# Reading an antibody interface with a PH domain, substitution by substitution

The starting design is an antibody Fv that sits against strands and loops of a PH domain-containing protein from birds (Neognathae). All structures and binding effects here are computed rather than measured.

Target: MEKKTILEELLLKKSQQKKKISPINYKKRLFVLTKANLSYYEYDKGKKGSKRGSIEIEKIRCVETVNLEESTPPARQYPFQIVYKGGLLYVYATSEESRERWLAALHKGNTIPLCTKIFK

Starting design: VH: QITLKESGPTLVKPTQTLTLTCTFSGFSLNKSGLYVSWIRQPPGKALEWLASINHKGRTSNNPSLKSRLTVTKDTSKNQVVLTMTNMDPVDTATYYCARLVQLELFSYGMDVWGQGTLVTVSS VL: DIQMTQSPSSLSTSVGDRVTITCRASQGIIDDLAWYQQKPGKAPKLLIYAADSLQSGVASRFSGSGSGTDFTFTISSLQPEDVATYFCQQSFDYPFTFGQGTKLEIK

This is the structural model for those sequences.
């Protein structure tokens, strides 16, 4: 059972490329942050769907903004990533204000450190 | 009511530089998620996106025309200016400015267009 | 660049008929597709955004569907004022690109 929701917003999730030739895939996901978990769900036109993943907060190592590539389109202007054991979540917020809310909630609200010294 | 209007010369000689001004009202280019875009349409042909500019004045230009295009803004006057160098007869088109906005989360569209201005490039 | 291919390039049909126009993207664009109406000598008018969402003030006979690469625009019952050119546009990646258009006429 999820605890009280700290933050719930739609983010654009970049899928991890499993093969070098596979196209990069993007999915809209509803992300839900509690003190215990960061979970994300299918989302289609205002309707929350099934859970697609969940990461325990204690397994998250750090969070950081990501630099933009040249000619990045409007919908992908606000990336950040959440690094955990065995992988990362690479997501885009809808605005700079949204990204700042997520970083603040993760860093200050859930005590996740900023990624100051990620060694690969 | 949101409006945009293009102004500038309607006849330009080959090699000359075109300067068009988009003057808009009913909104200001002063917050994230708002853009003004330039689009052109040669007579009887498809629309071509030229450039977009955001509230901070950062631009993205169509790579096929990147070195020829400069877009600037004056937020206090609600104006965006397109400059296009080295005009050629193939650049004859109707030029539009449009507001580009996030209409649904992660989905942008050009919800209001100017009436357009025909620019003819002829010797 | 993402190419947008519309079909058909022109269409002539009768008032009251159902009209269907398709748009195919050369790569996946999720639902970042808009449909515009352009009457001769006029600026484009946004009808549909995010593939299937109706713009405010647009008649309910207009609709859109699709995701990924294949998109459809429908007029449920053609009206005389719907004579225009219709085109799709992707906003997934720069440069933004438009379909070549579909000219719709009444028999």

Numbering is sequential along each chain rather than by an antibody scheme, and binder residues are marked VH or VL.

CDR-H3 lays VH L105 and VH F106 on a patch around target L10, L12, Y92 and T94. VH Y35, VH Y108, VL Y94 and VL F96 gather around target P74, while VL I30 and VL F92 rest on target Y26. Salt bridges join VL D31, VL D52, VL D93 and VH K66 to target K28, K45, R76 and E70, respectively.

Each variant is compared with the parent sequence, meaning the best design so far.

## VH E104W

The binder with VH E104W is expected to bind far less avidly than the parent sequence. The glutamate only grazes target K45, and the tryptophan variant cannot be placed reliably. Added bulk or lost charge attraction could be responsible.

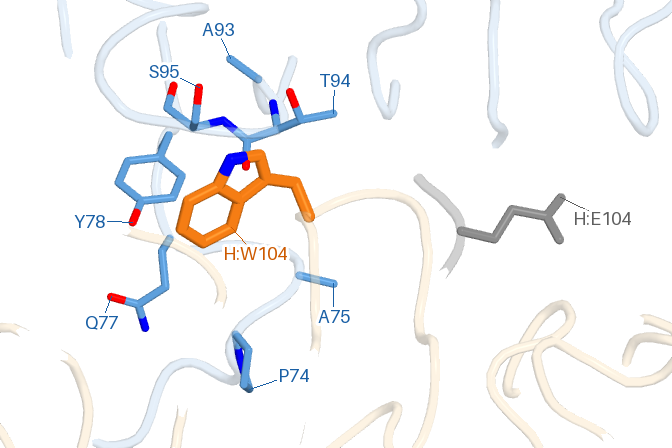
VH E104W laid onto the parent's pose, with the old side chain gray, the new one orange, and target residues including P74, Y78 and T94 blue. Only one of the repeated predictions is pictured each time, with dashes for its possible hydrogen bonds; some don't hold up in repeat predictions, and the text doesn't count them.

## VH Y108L

Introducing VH Y108L severely compromises predicted affinity. The tyrosine lies against target P74 and A75, whereas the leucine variant has no dependable pose. Aromatic rings stack well on proline, which may be what leucine cannot replace.

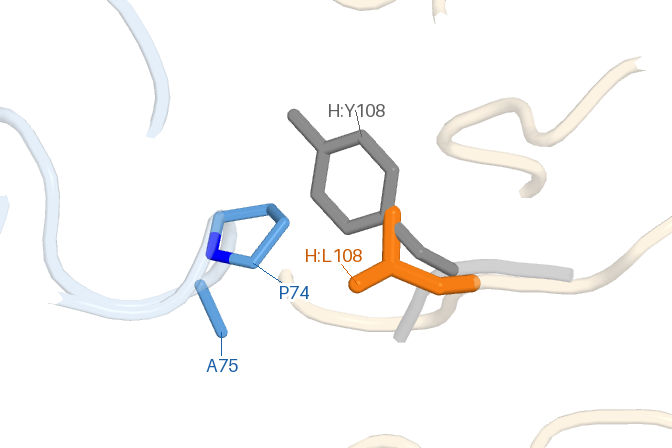
VH Y108L beside target P74 and A75.

## VH L105I and VL D52N

Calculations indicate that VH L105I with VL D52N favors complex formation. Isoleucine keeps leucine's packing against target L10 and T94 and its backbone hydrogen bond to target K28. Asparagine turns the salt bridge with target K45 into a hydrogen bond. Neither substitution can be credited alone, and both enter the parent sequence.

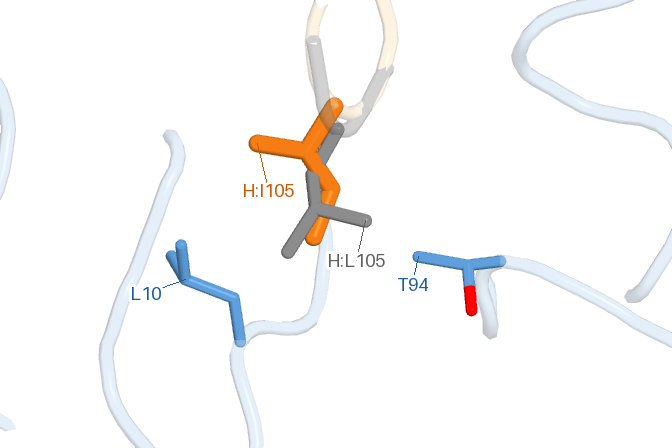
VH L105I with target L10 and T94.

## VL D32F

With VL D32F, the binder is predicted to hold the target more tightly. The aspartate has no lasting contact, but phenylalanine reaches target K28 and A75, while VH Y108 lets go of that alanine. The ring probably helps by covering the alanine and the lysine's hydrocarbon stem. This substitution is carried forward.

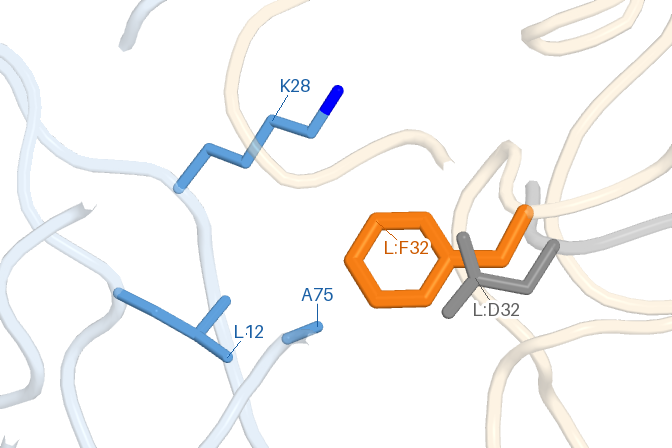
VL D32F among target L12, K28 and A75.

## VH F106N

VH F106N sharply lowers computed affinity. In the parent sequence, the ring nestles among target L10, L11, L12, A75, Y92, A93 and T94. Asparagine retains only target A75, hydrogen bonding to its backbone, and VH Q102 gains a bond to the backbone of target T94. These polar links apparently cannot repay the lost hydrophobic packing.

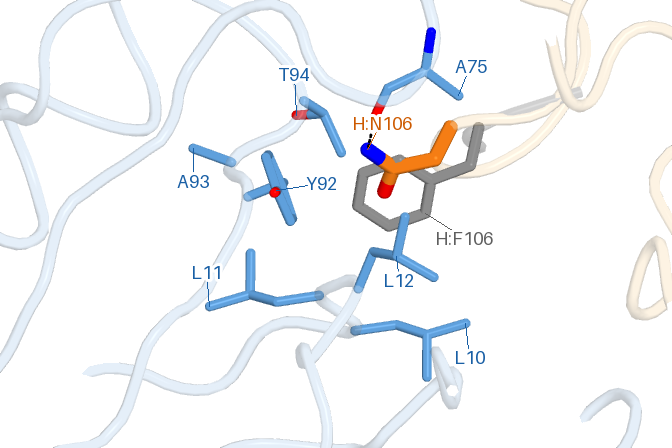
VH F106N amid target L10, L12, A75, Y92 and T94.

## VH F106I

In the calculations, VH F106I strongly disfavors binding. Isoleucine gives up the ring's broad packing and merely brushes target K28. Its neighbors shift: VH Q102, VH E104 and VH I105 pick up target P74, T94 and L11, respectively, and VH Y108 loses target P74. Hydrophobicity alone seems insufficient when the side chain is short and branched.

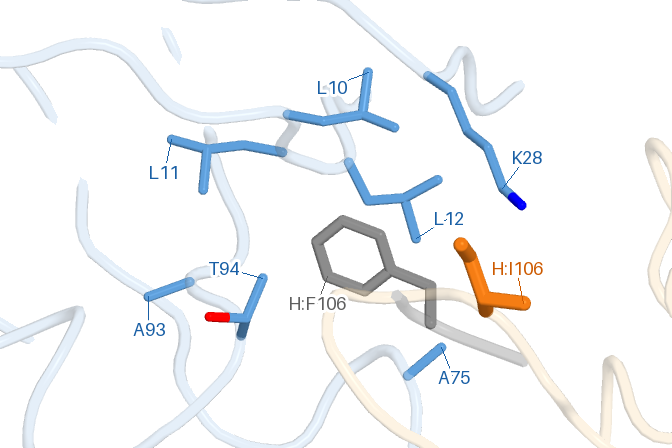
VH F106I with target L10, L12, K28 and T94.

## VH Y35R

The VH Y35R variant is expected to bind less avidly than the parent sequence. Both side chains touch target P74, so the contacts alone do not explain the drop. A flexible, charged arginine may suit proline less well than a ring does.

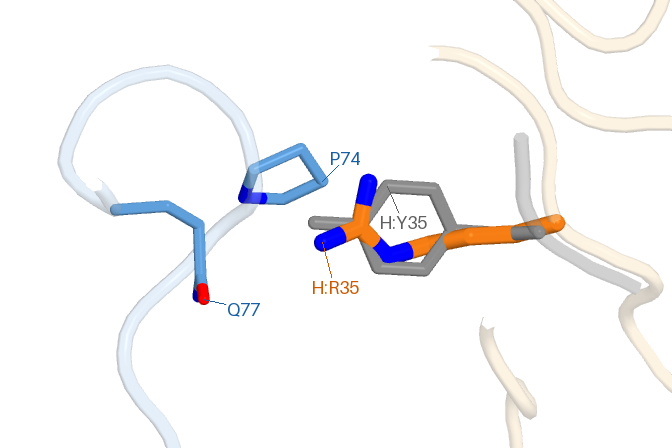
VH Y35R near target P74 and Q77.

## VH Q102S and VL F32V

Together, VH Q102S and VL F32V reduce modelled affinity. Serine loses glutamine's glancing touch on target T94, and valine loses the ring's packing against target K28 and A75. The ring is the more substantial contact, but this variant does not separate the two effects.

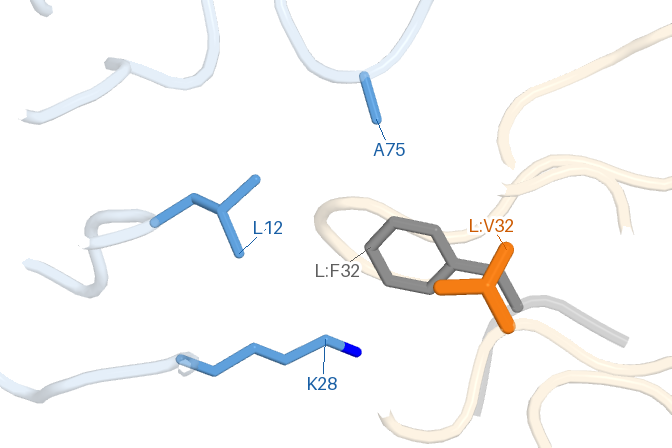
VL F32V facing target L12, K28 and A75.

## VH Y108K

VH Y108K is calculated to make complex formation much less favorable. Tyrosine's contact with target P74 disappears, and lysine finds no stable partner. VH F106 also comes away from target L10, L11 and L12, although VH Q102 gains target P74 and A75 and VH I105 gains target L11. The tyrosine may therefore help seat the whole loop.

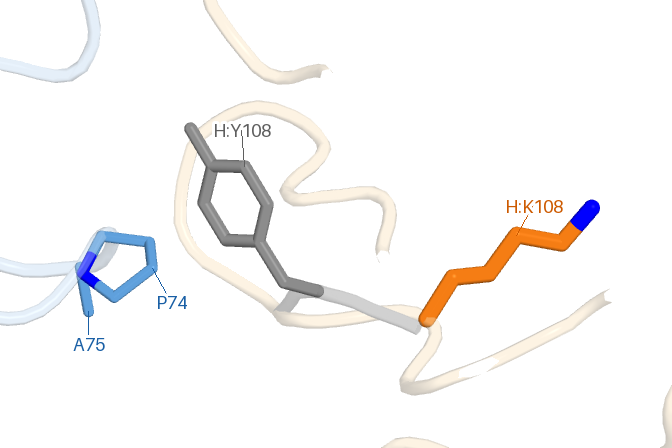
VH Y108K alongside target P74 and A75.

## VH R58K

The binder carrying VH R58K is predicted to bind about as avidly as the parent sequence. Arginine makes no persistent contact and lysine just skims target L68, consistent with a peripheral position in CDR-H2. VH F106 loses target A75 at no evident cost. The arginine stays.

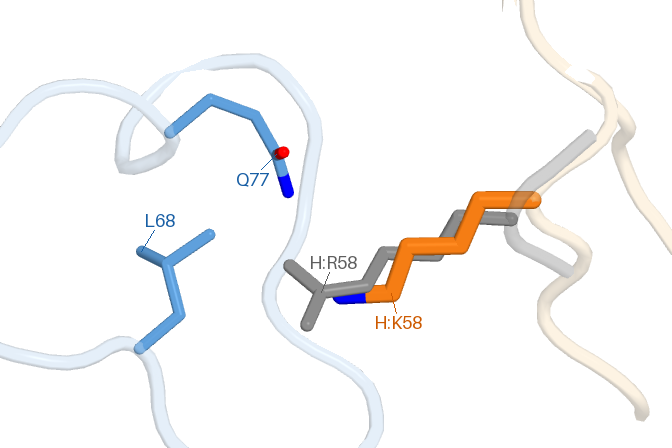
VH R58K near target L68 and Q77.

## VH Q102P

With VH Q102P, computed affinity is essentially conserved. Glutamine only grazes target T94, so little is lost when proline makes no lasting contact. CDR-H3 seems to tolerate the stiffer backbone, and the parent sequence is unchanged.

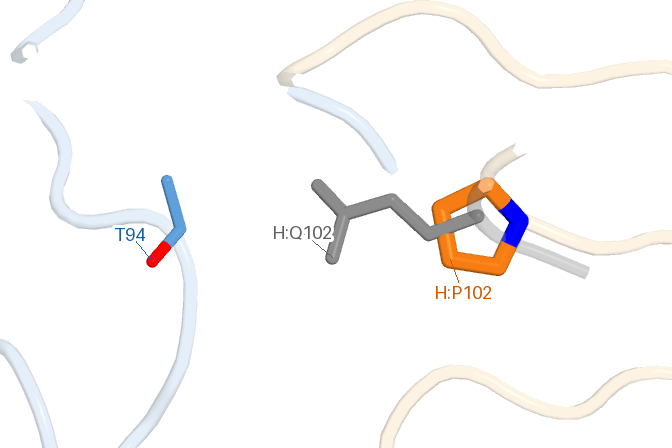
VH Q102P beside target T94.

## VL F32Y

Modelling indicates that VL F32Y strongly disfavors the complex. Tyrosine meets target K28 and A75 just as phenylalanine does. VH F106 loses target A75, but that also happens harmlessly with VH R58K, so the contacts leave this large penalty unexplained. One possibility is that the added hydroxyl fits poorly here.

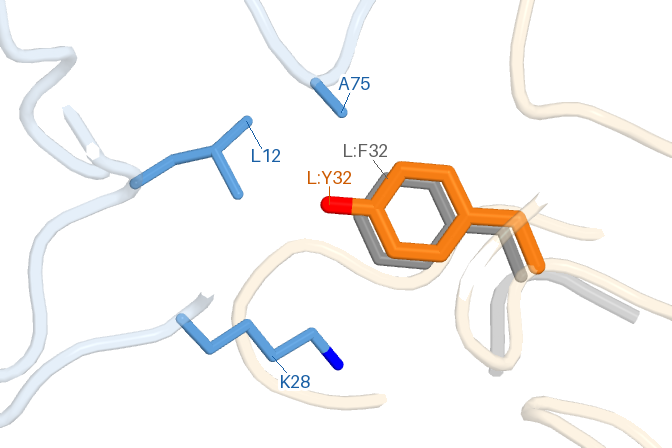
VL F32Y with target L12, K28 and A75.

## VH F106M

The VH F106M binder is expected to bind less tightly than the parent sequence. Methionine keeps target L10, L11 and L12 and adds target K28, but loses target A75, Y92, A93 and T94. Its long nonpolar chain appears to fill part of the ring's site, which would explain a milder loss than with asparagine or isoleucine.

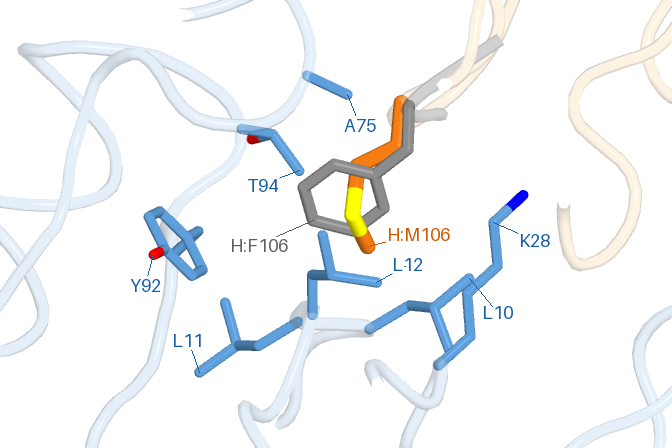
VH F106M among target L10, L11, L12, K28 and Y92.

## VH I105D

Introduced into the binder, VH I105D improves predicted affinity. Aspartate lies against target L10 and T94 as isoleucine does, and VH Q102 gains a hydrogen bond to the backbone of target T94. This position apparently does not require a hydrophobic side chain, and the benefit may come from how the loop settles. The substitution joins the parent sequence.

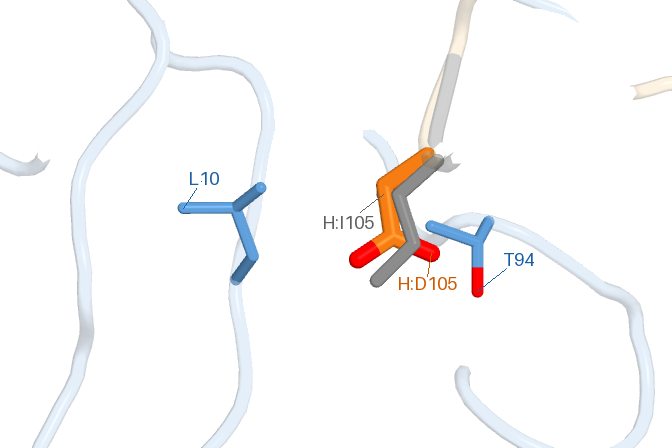
VH I105D against target L10 and T94.

## VH Q102P in the VH D105 background

On the new parent sequence, VH Q102P is calculated to be roughly neutral toward complex formation. This time proline removes the hydrogen bond to target T94, suggesting that this bond alone does not explain the gain from VH I105D. Glutamine is retained.

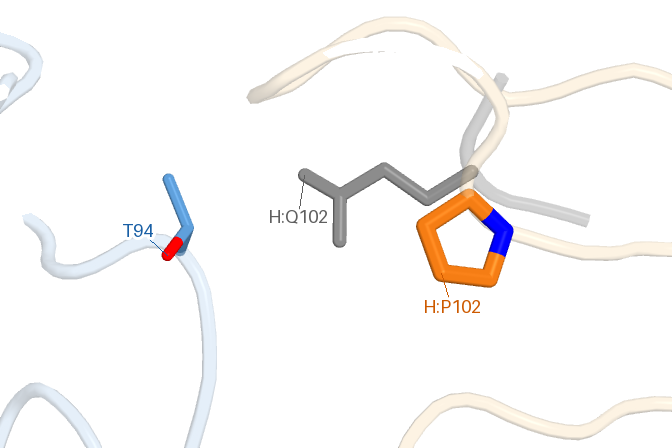
VH Q102P next to target T94.

## VH F106Y

The binder with VH F106Y is predicted to bind less avidly. Tyrosine preserves most of phenylalanine's packing, apart from target L10, and adds hydrogen bonds to the backbones of target L10, L12 and Y92. Burying a hydroxyl means stripping away its water, and the new bonds may not cover that cost.

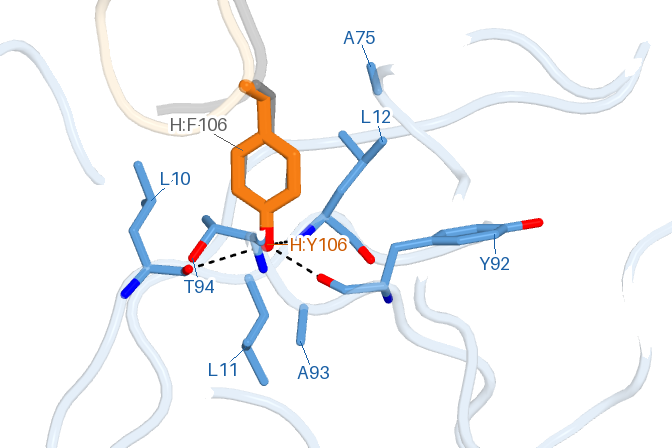
VH F106Y surrounded by target L10, L12, Y92 and T94.

## VL F92I

VL F92I leaves modelled affinity about the same. Isoleucine keeps the packing against target Y26 and the backbone hydrogen bond to target R76, while VH Y108 regains target A75. A ring seems optional here, but the substitution is not carried forward.

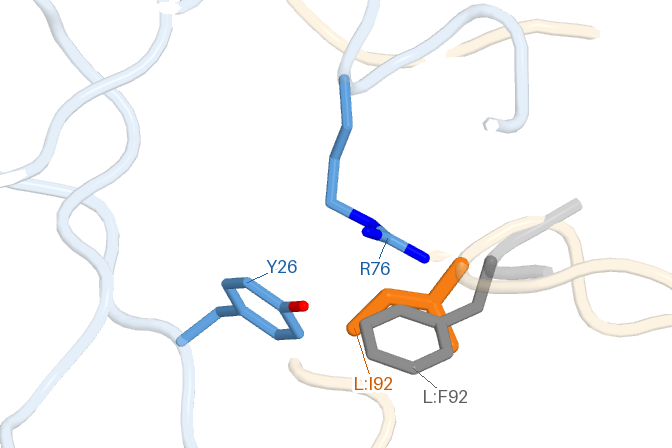
VL F92I with target Y26 and R76.

## The resulting design

The best design combines VH L105D (by way of isoleucine), VL D32F and VL D52N. It is predicted to bind far better than the start, with a confidently modelled interface.

Final design: VH: QITLKESGPTLVKPTQTLTLTCTFSGFSLNKSGLYVSWIRQPPGKALEWLASINHKGRTSNNPSLKSRLTVTKDTSKNQVVLTMTNMDPVDTATYYCARLVQLEDFSYGMDVWGQGTLVTVSS VL: DIQMTQSPSSLSTSVGDRVTITCRASQGIIDFLAWYQQKPGKAPKLLIYAANSLQSGVASRFSGSGSGTDFTFTISSLQPEDVATYFCQQSFDYPFTFGQGTKLEIK

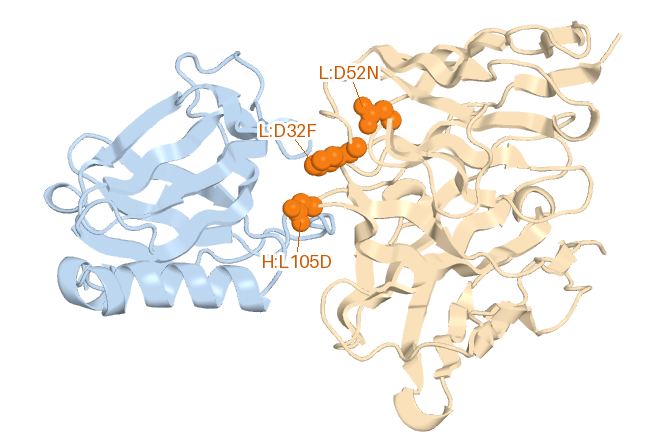
The whole final complex, with the target pale blue, the binder pale orange and side chains that differ from the start as orange spheres.

## What this target wants from a binder

The predictions favor phenylalanine at VH 106, on the patch formed by target L10 to L12 and Y92 to T94, and at VL 32, against target L12, K28 and A75. Around target P74 they favor tyrosine at VH 35 and VH 108, accompanied by VL Y94 and VL F96, which are not varied here.

Polar residues border this core. In the final model, VH E104, VL D31 and VL D93 pair with target K45, K28 and R76, respectively, and VL N52 and VL S53 hydrogen bond to target K45. Aspartate is the preferred residue of those tried at VH 105. Lysine at VH 58, proline at VH 102 and isoleucine at VL 92 are tolerated.

The predictions argue against tryptophan at VH 104, against replacing the core rings with aliphatic or polar side chains, and against adding a hydroxyl to either key phenylalanine, even where it brings new hydrogen bonds.